# Designing a minibinder for a LexA repressor DNA-binding domain-containing protein

The target is a LexA repressor DNA-binding domain-containing protein from Lachnospiraceae.

Target sequence: MKPQHAAIKMAIIEYIQKHGYPPTVREIAKMTGYKSTSSAQGHLVKMFELGILETDEKPGTSRAIRVPGYKFEMR

Starting binder sequence: SNVSFKELEDAFDEFLRLVKEGSSPKSEEEKRAVRRRFAERFWILAEKYGLPTGFDSLEELANFLVNELNDDDFKLLASFIIRRLRKAMQ

Structure prediction before any mutation:
């Protein structure tokens, strides 16, 4: 796992814990300091290929990211 | 309190000092020890402030930070971790 993948994973989990839904690609780019969504998207594609992230939806579906092994409680 | 966060920052500062000293068997061993200390302090702070580490255990986090990153990659991720912790502590 690359350091960028670790940073993105941490940011996604934190976002879901605070909001109750996953971030968009644009929000991920903002949270992790990428200047463009395409840079963040490139990392996300690799993270899905490696199984670090999962989705039940088709590519391009907004807010469809899951982090395997994490369970989020609604408050 | 901020004691664990200061220790986290001190570990990172020590790492940066060791990088400037150049590579030797001794300095590489010292860098691994300092990265371990960083991981341990991050684990404690993450639990205290409800911040996810992205790892299932301290052992997995420490192995990643100590053994799976070169110096530049550790600097990148440690800086990001410090920024997230500082924000969480506000």

Every structure and outcome described here is a computed prediction, and nothing was measured.

## The binder's fourth helix

The binder's Leu76, in its fourth helix, rests against the target's Pro3 and Gln4. What does Leu76Phe do there? It is predicted to stabilize the complex. Phenylalanine keeps both neighbours and also reaches target Ala7, so the broader ring probably covers more of this helix's surface. The variant becomes the parent, the design on which the next trial builds.

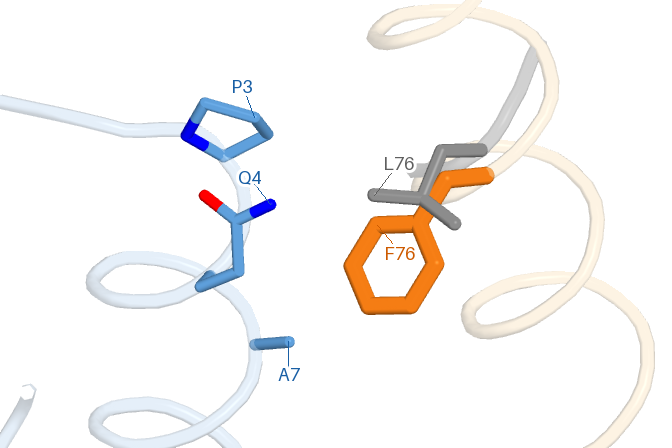
Leu76Phe beside Pro3, Gln4 and Ala7, with the old side chain gray, the new one orange and the target's residues blue. In every panel, a dashed line is a polar contact in that particular model; the discussion ignores those that don't recur across predictions.

Further along the helix, the binder's Ile81 touches target Met10. How does Ile81Met compare? Predicted binding is improved, and the mutation joins Phe76 in the parent. The partner is still Met10, so the contacts alone do not explain the gain. An unbranched, flexible side chain may simply settle against it more comfortably.

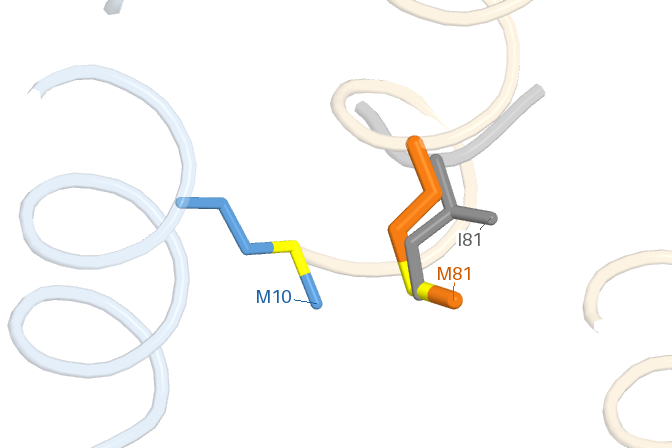
Ile81Met with target Met10.

Next door, the binder's Phe80 lies against Ala7, Met10 and Thr32 of the target. What happens with methionine here, in Phe80Met? The result is a large predicted loss, and the binder can no longer be placed reliably on the target. Methionine is hydrophobic too, which suggests that the ring's shape or rigidity matters. The parent keeps Phe80.

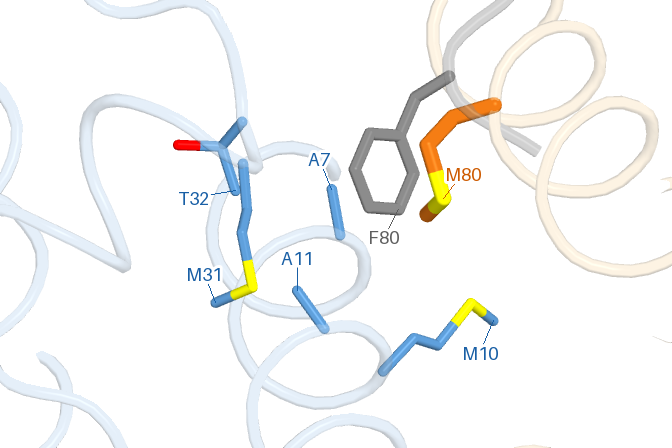
Phe80Met with target Ala7, Met10, Ala11, Met31 and Thr32.

## The loop and the third helix

Gly54, in a binder loop, hydrogen-bonds through its backbone to the target's Lys9 and Tyr70. What follows from giving it a side chain, with Gly54Tyr? The mutation is predicted to destabilize the complex greatly and is dropped. The tyrosine touches target Met1, Lys9, Met10 and Ile13 and hydrogen-bonds to Lys9, but the bond to Tyr70 disappears and the binder's Phe55 leaves Met1. The loop may depend on glycine's small size or backbone freedom, which added contacts cannot replace.

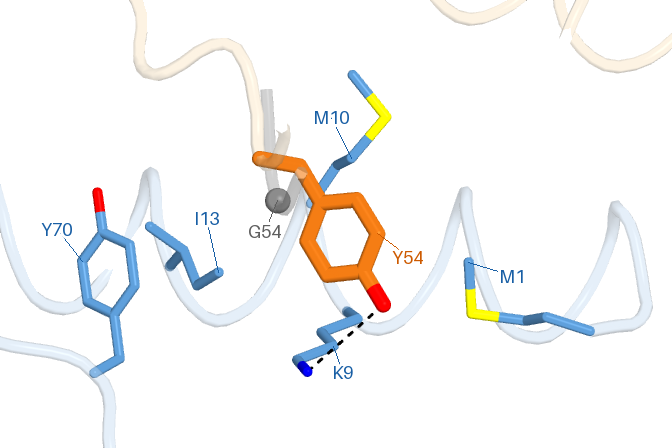
Gly54Tyr among target Met1, Lys9, Met10, Ile13 and Tyr70.

Phe64, in the binder's third helix, touches target Met1 and Ala6, while Ala78 and Lys87, in the fourth, have no lasting contact with the target. What is the effect of Phe64Leu + Ala78Gly + Lys87Glu? Predicted binding is essentially unchanged, and the parent stays. Leu64 retains only Met1, and the other new residues remain out of contact. Elsewhere, the binder's Leu77 picks up target Pro3 and its Phe55 loses Met1. The ring at 64 looks dispensable, although combined mutations can mask one another.

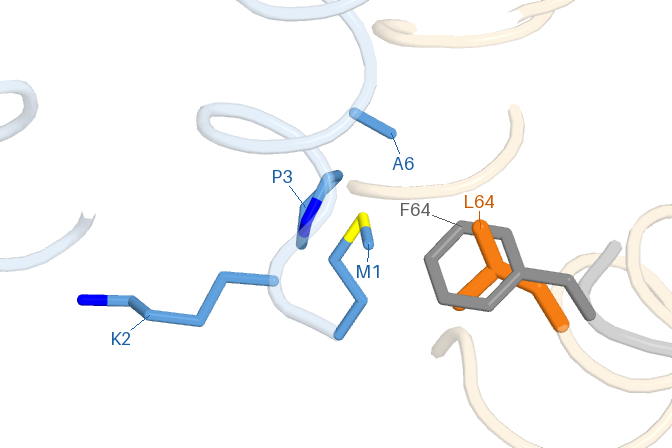
Phe64Leu near target Met1, Lys2, Pro3 and Ala6.

Back in the loop, the binder's Leu51 leans on the target's negatively charged Glu14. How does a positive charge fare, in Leu51Lys? Predicted binding is reduced, so leucine stays. Lysine keeps the contact and even forms a salt bridge with Glu14, so the contacts do not account for the loss. The bridge may fail to repay the cost of taking water away from the charges and restraining a flexible chain.

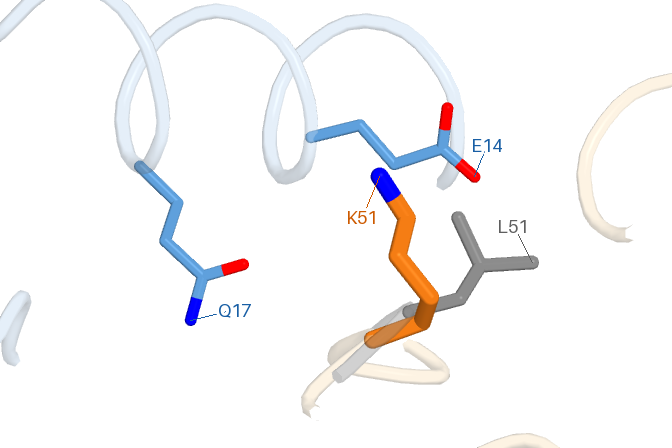
Leu51Lys with target Glu14 and Gln17.

The parent still has Phe64 against target Met1 and Ala6. What does adding a hydroxyl, through Phe64Tyr, do? It brings no clear predicted gain or loss and is not kept. Tyrosine preserves those contacts and hydrogen-bonds to the backbone of target Met1 and Lys2. In the binder's loop, Gly50 gains a backbone bond to target Gln17 and Pro52 meets target Tyr70, while Gly54 loses its bond to Tyr70. New hydrogen bonds may be worth little when they merely replace bonds to water.

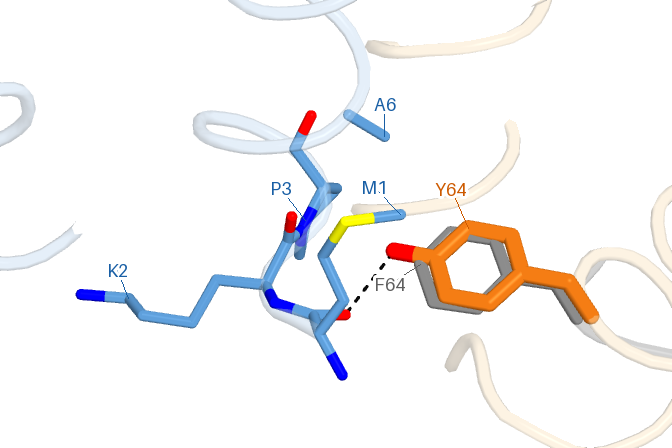
Phe64Tyr near target Met1, Lys2, Pro3 and Ala6.

## The fourth helix and its surroundings

The binder's Leu77 sits against the target's Ala6 and Ala7. Does the position of the side chain's branch matter, as in Leu77Ile? Predicted binding stays about the same, and the parent retains leucine. Isoleucine touches the same alanines, which suggests that this small nonpolar patch accepts either shape.

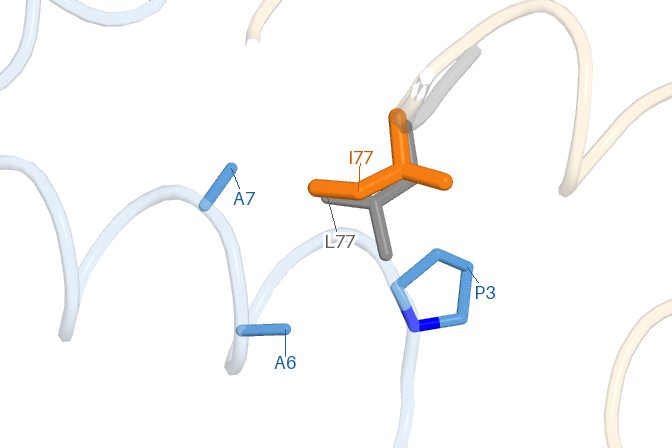
Leu77Ile with target Pro3, Ala6 and Ala7.

Consider again the binder's Phe80, against target Ala7, Met10 and Thr32. What about a larger aromatic group, with Phe80Trp? Predicted binding is sharply reduced, and the variant is discarded. Tryptophan still touches Ala7 and Met10 but exchanges Thr32 for Ala11. Being aromatic is apparently not enough, and the bigger ring system probably fits the space less well.

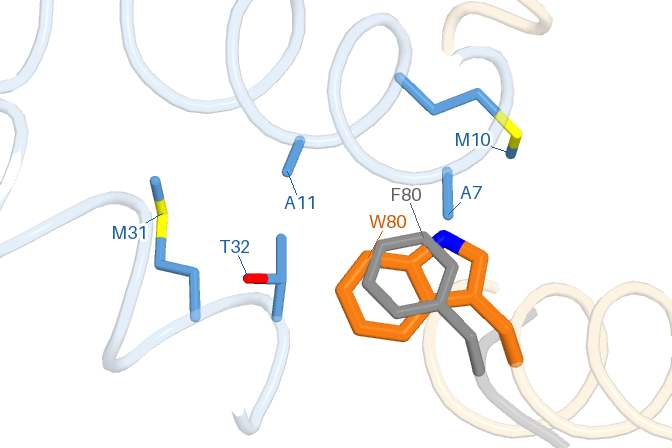
Phe80Trp with target Ala7, Met10, Ala11, Met31 and Thr32.

The binder's loop residue Thr53 only grazes target Met10, its Phe64 meets Met1 and Ala6, and its Phe80 meets Ala7, Met10 and Thr32. What comes of Thr53Arg + Phe64Tyr + Phe80Leu? Together they give a large predicted loss, with no dependable model of the complex, and none is kept. Phe64Tyr was neutral alone, so suspicion falls on the others. Earlier results make Phe80Leu a plausible cause, but this trial cannot separate it from Thr53Arg.

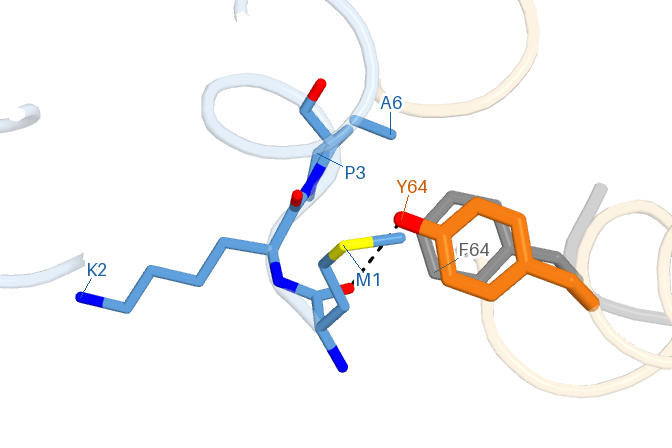
Phe64Tyr, one of this trial's mutations, near target Met1, Lys2, Pro3 and Ala6.

How does the site of binder Phe80, bordered by target Ala7, Met10 and Thr32, respond to the charge of Phe80Glu? The mutation is predicted to destabilize the complex severely, so the parent stands. Glutamate makes no sustained contact with the target. A carboxylate is likely a poor match for this mostly nonpolar surface, and the ring's packing is lost as well.

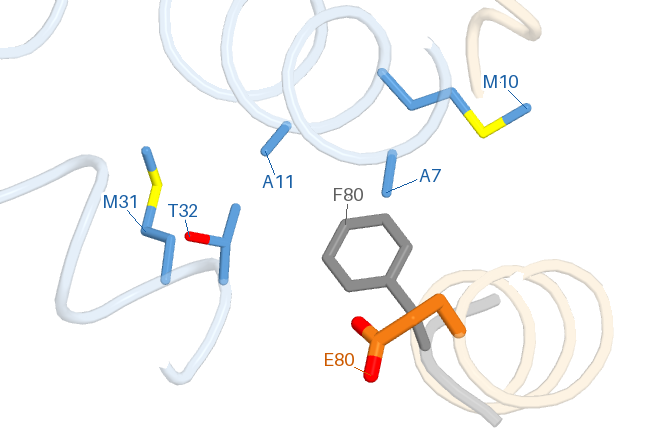
Phe80Glu with target Ala7, Met10, Ala11, Met31 and Thr32.

In the parent, Leu51 touches target Glu14, Phe76 covers Pro3, Gln4 and Ala7, and Phe80 spans Ala7, Met10 and Thr32. Where does Leu51Ile + Phe76Tyr + Phe80Leu lead? Predicted binding is greatly reduced, and the set is dropped. The model leaves the binder's position uncertain, so there are no contacts to interpret. The loss fits the pattern at position 80, although either of the other mutations could contribute.

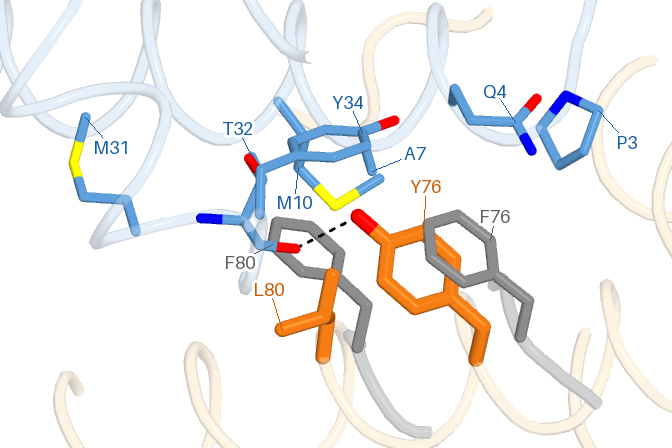
Phe76Tyr and Phe80Leu with target Pro3, Gln4, Ala7, Met10, Met31, Thr32 and Tyr34.

A turn beyond Phe80, the binder's Arg84 forms a salt bridge with target Glu14. What does reversing its charge, with Arg84Glu, do? The outcome is a predicted loss, and arginine stays. The glutamate touches target Met10 but puts a negative charge close to Glu14, while the binder's Phe64 shifts from target Ala6 to Pro3. The likely reason is that an attraction has given way to a repulsion.

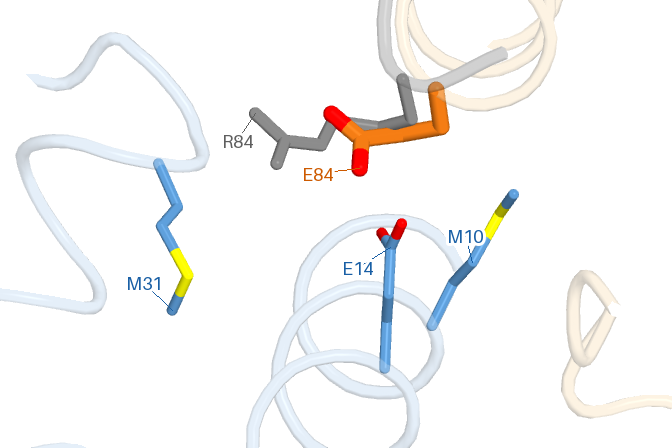
Arg84Glu with target Met10, Glu14 and Met31.

The binder's Phe55 touches target Met1, its Phe76 covers Pro3, Gln4 and Ala7, and its Arg83 just brushes Thr32. How does Phe55Met + Phe76Leu + Arg83Leu fare? It is predicted to destabilize the complex strongly, leaving no trustworthy bound arrangement, and is set aside. Phe76Leu undoes the earlier gain, but the starting design did form a modelled interface with leucine there. The other mutations probably play a part, though their shares are unknown.

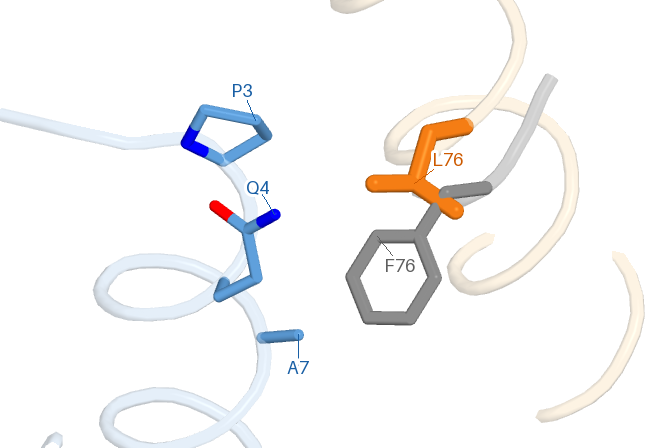
Phe76Leu, one of this trial's mutations, beside target Pro3, Gln4 and Ala7.

What if the binder's Arg84, the salt-bridge partner of target Glu14, becomes polar but uncharged, through Arg84Asn? Predicted binding is reduced, and the parent is retained. The short asparagine only skims target Met10 and Glu14. Since there is no charge repulsion this time, losing arginine's reach and positive charge seems costly in itself.

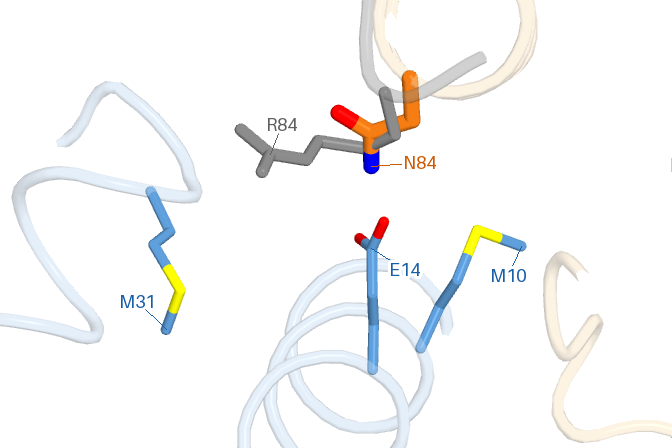
Arg84Asn with target Met10, Glu14 and Met31.

## Around the target's N-terminus and first helix

The binder's Leu51 touches target Glu14, its Phe64 touches Met1 and Ala6, and Leu69, in the loop before its fourth helix, touches Pro3. What does Leu51Tyr + Phe64Leu + Leu69Tyr bring? The combination yields a predicted gain and becomes the parent. Tyr51 lies against Glu14 and hydrogen-bonds to it. Tyr69 meets target Lys2 and Pro3 and bonds to the backbone of Met1, which Leu64 now hardly reaches.

Other contacts shift too. The binder's Phe80 gains target Ala11 and its Arg84 gains Met31, while its Pro52 loses Glu14, Gly54 its bond to Lys9, and Phe55 its contact with Met1. The tyrosines may help by combining ring packing with hydrogen bonding, but no mutation in this set was tested alone, so the credit belongs to the group.

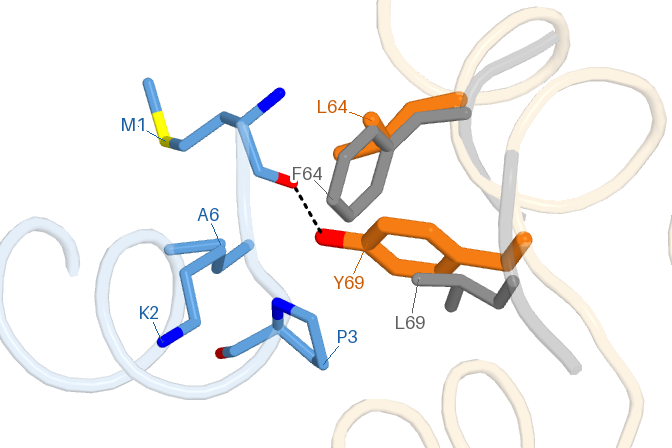
Leu69Tyr and Phe64Leu near target Met1, Lys2, Pro3 and Ala6.

The binder's Arg84 now both pairs with target Glu14 and rests on Met31. How does a long nonpolar side chain compare, in Arg84Met? It is predicted to destabilize the complex and is not adopted. Methionine touches target Ala11 instead. The binder's Tyr51 gains Met10 but loses its bond to Glu14, Phe42 in its second helix leaves Met10, and Tyr69 leaves Lys2, although Gly54 regains its bond to Lys9. Every replacement tried at 84 removes the salt bridge, making that the likeliest common cause.

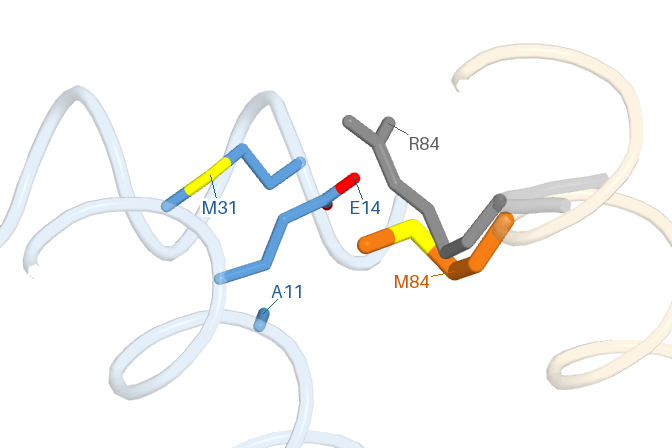
Arg84Met with target Ala11, Glu14 and Met31.

The binder's Leu77 still faces target Ala6 and Ala7. What happens with Leu77Glu? There is a large predicted loss, with no reliable placement of the binder, and leucine stays. Isoleucine was tolerated here, so the probable trouble is burying a charge against methyl groups that cannot compensate for it.

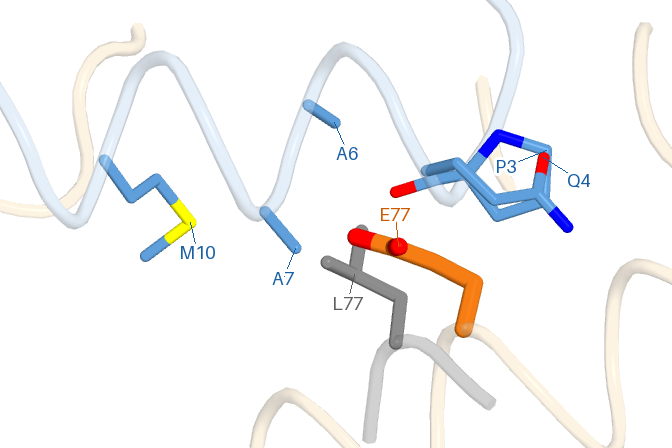
Leu77Glu, overlaid on the parent's pose, with target Pro3, Gln4, Ala6, Ala7 and Met10.

## What the target wants from a binder

The best design carries Leu51Tyr + Phe64Leu + Leu69Tyr + Leu76Phe + Ile81Met. It shows a large predicted gain over the start, and its interface is modelled with confidence.

Final binder sequence: SNVSFKELEDAFDEFLRLVKEGSSPKSEEEKRAVRRRFAERFWILAEKYGYPTGFDSLEELANLLVNEYNDDDFKFLASFMIRRLRKAMQ

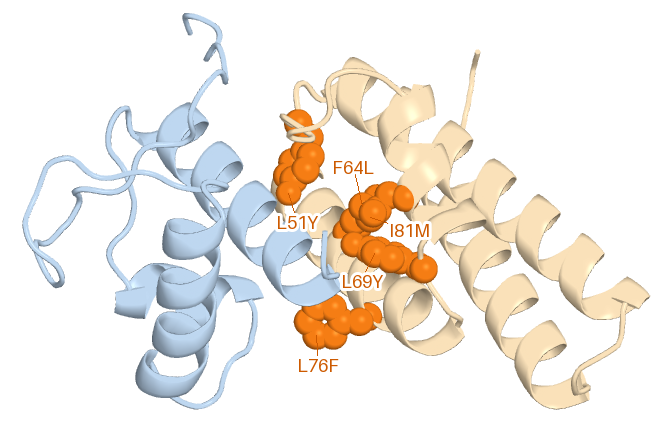
The final complex, with the target pale blue, the binder pale orange and the side chains that differ from the start as orange spheres.

The predictions favor a closely fitted hydrophobic face on the binder's fourth helix, laid along the target's first helix. They prefer phenylalanine at 76 over target Pro3 and Gln4, leucine or isoleucine at 77 against Ala6 and Ala7, and methionine at 81 against Met10. Position 80 appears especially demanding: phenylalanine meets Ala7, Met10, Ala11 and Thr32, and every variant that replaces it suffers a large predicted loss. The binder's Phe42, Pro52 and Asp73 also touch the target but were not varied.

Around that core, the predictions favor arginine at 84 to pair with target Glu14 and a loop that keeps Gly54. They also favor tyrosines at 51 and 69, reaching Glu14 and the target's N-terminus, though only as a set with Leu64. Position 64 itself seems tolerant.

They argue against glutamate at 77 or 80, tyrosine at 54, lysine at 51, and giving up the positive charge at 84. An extra contact or salt bridge does not guarantee a predicted gain, and it appears to count for less than a side chain's fit to its surroundings.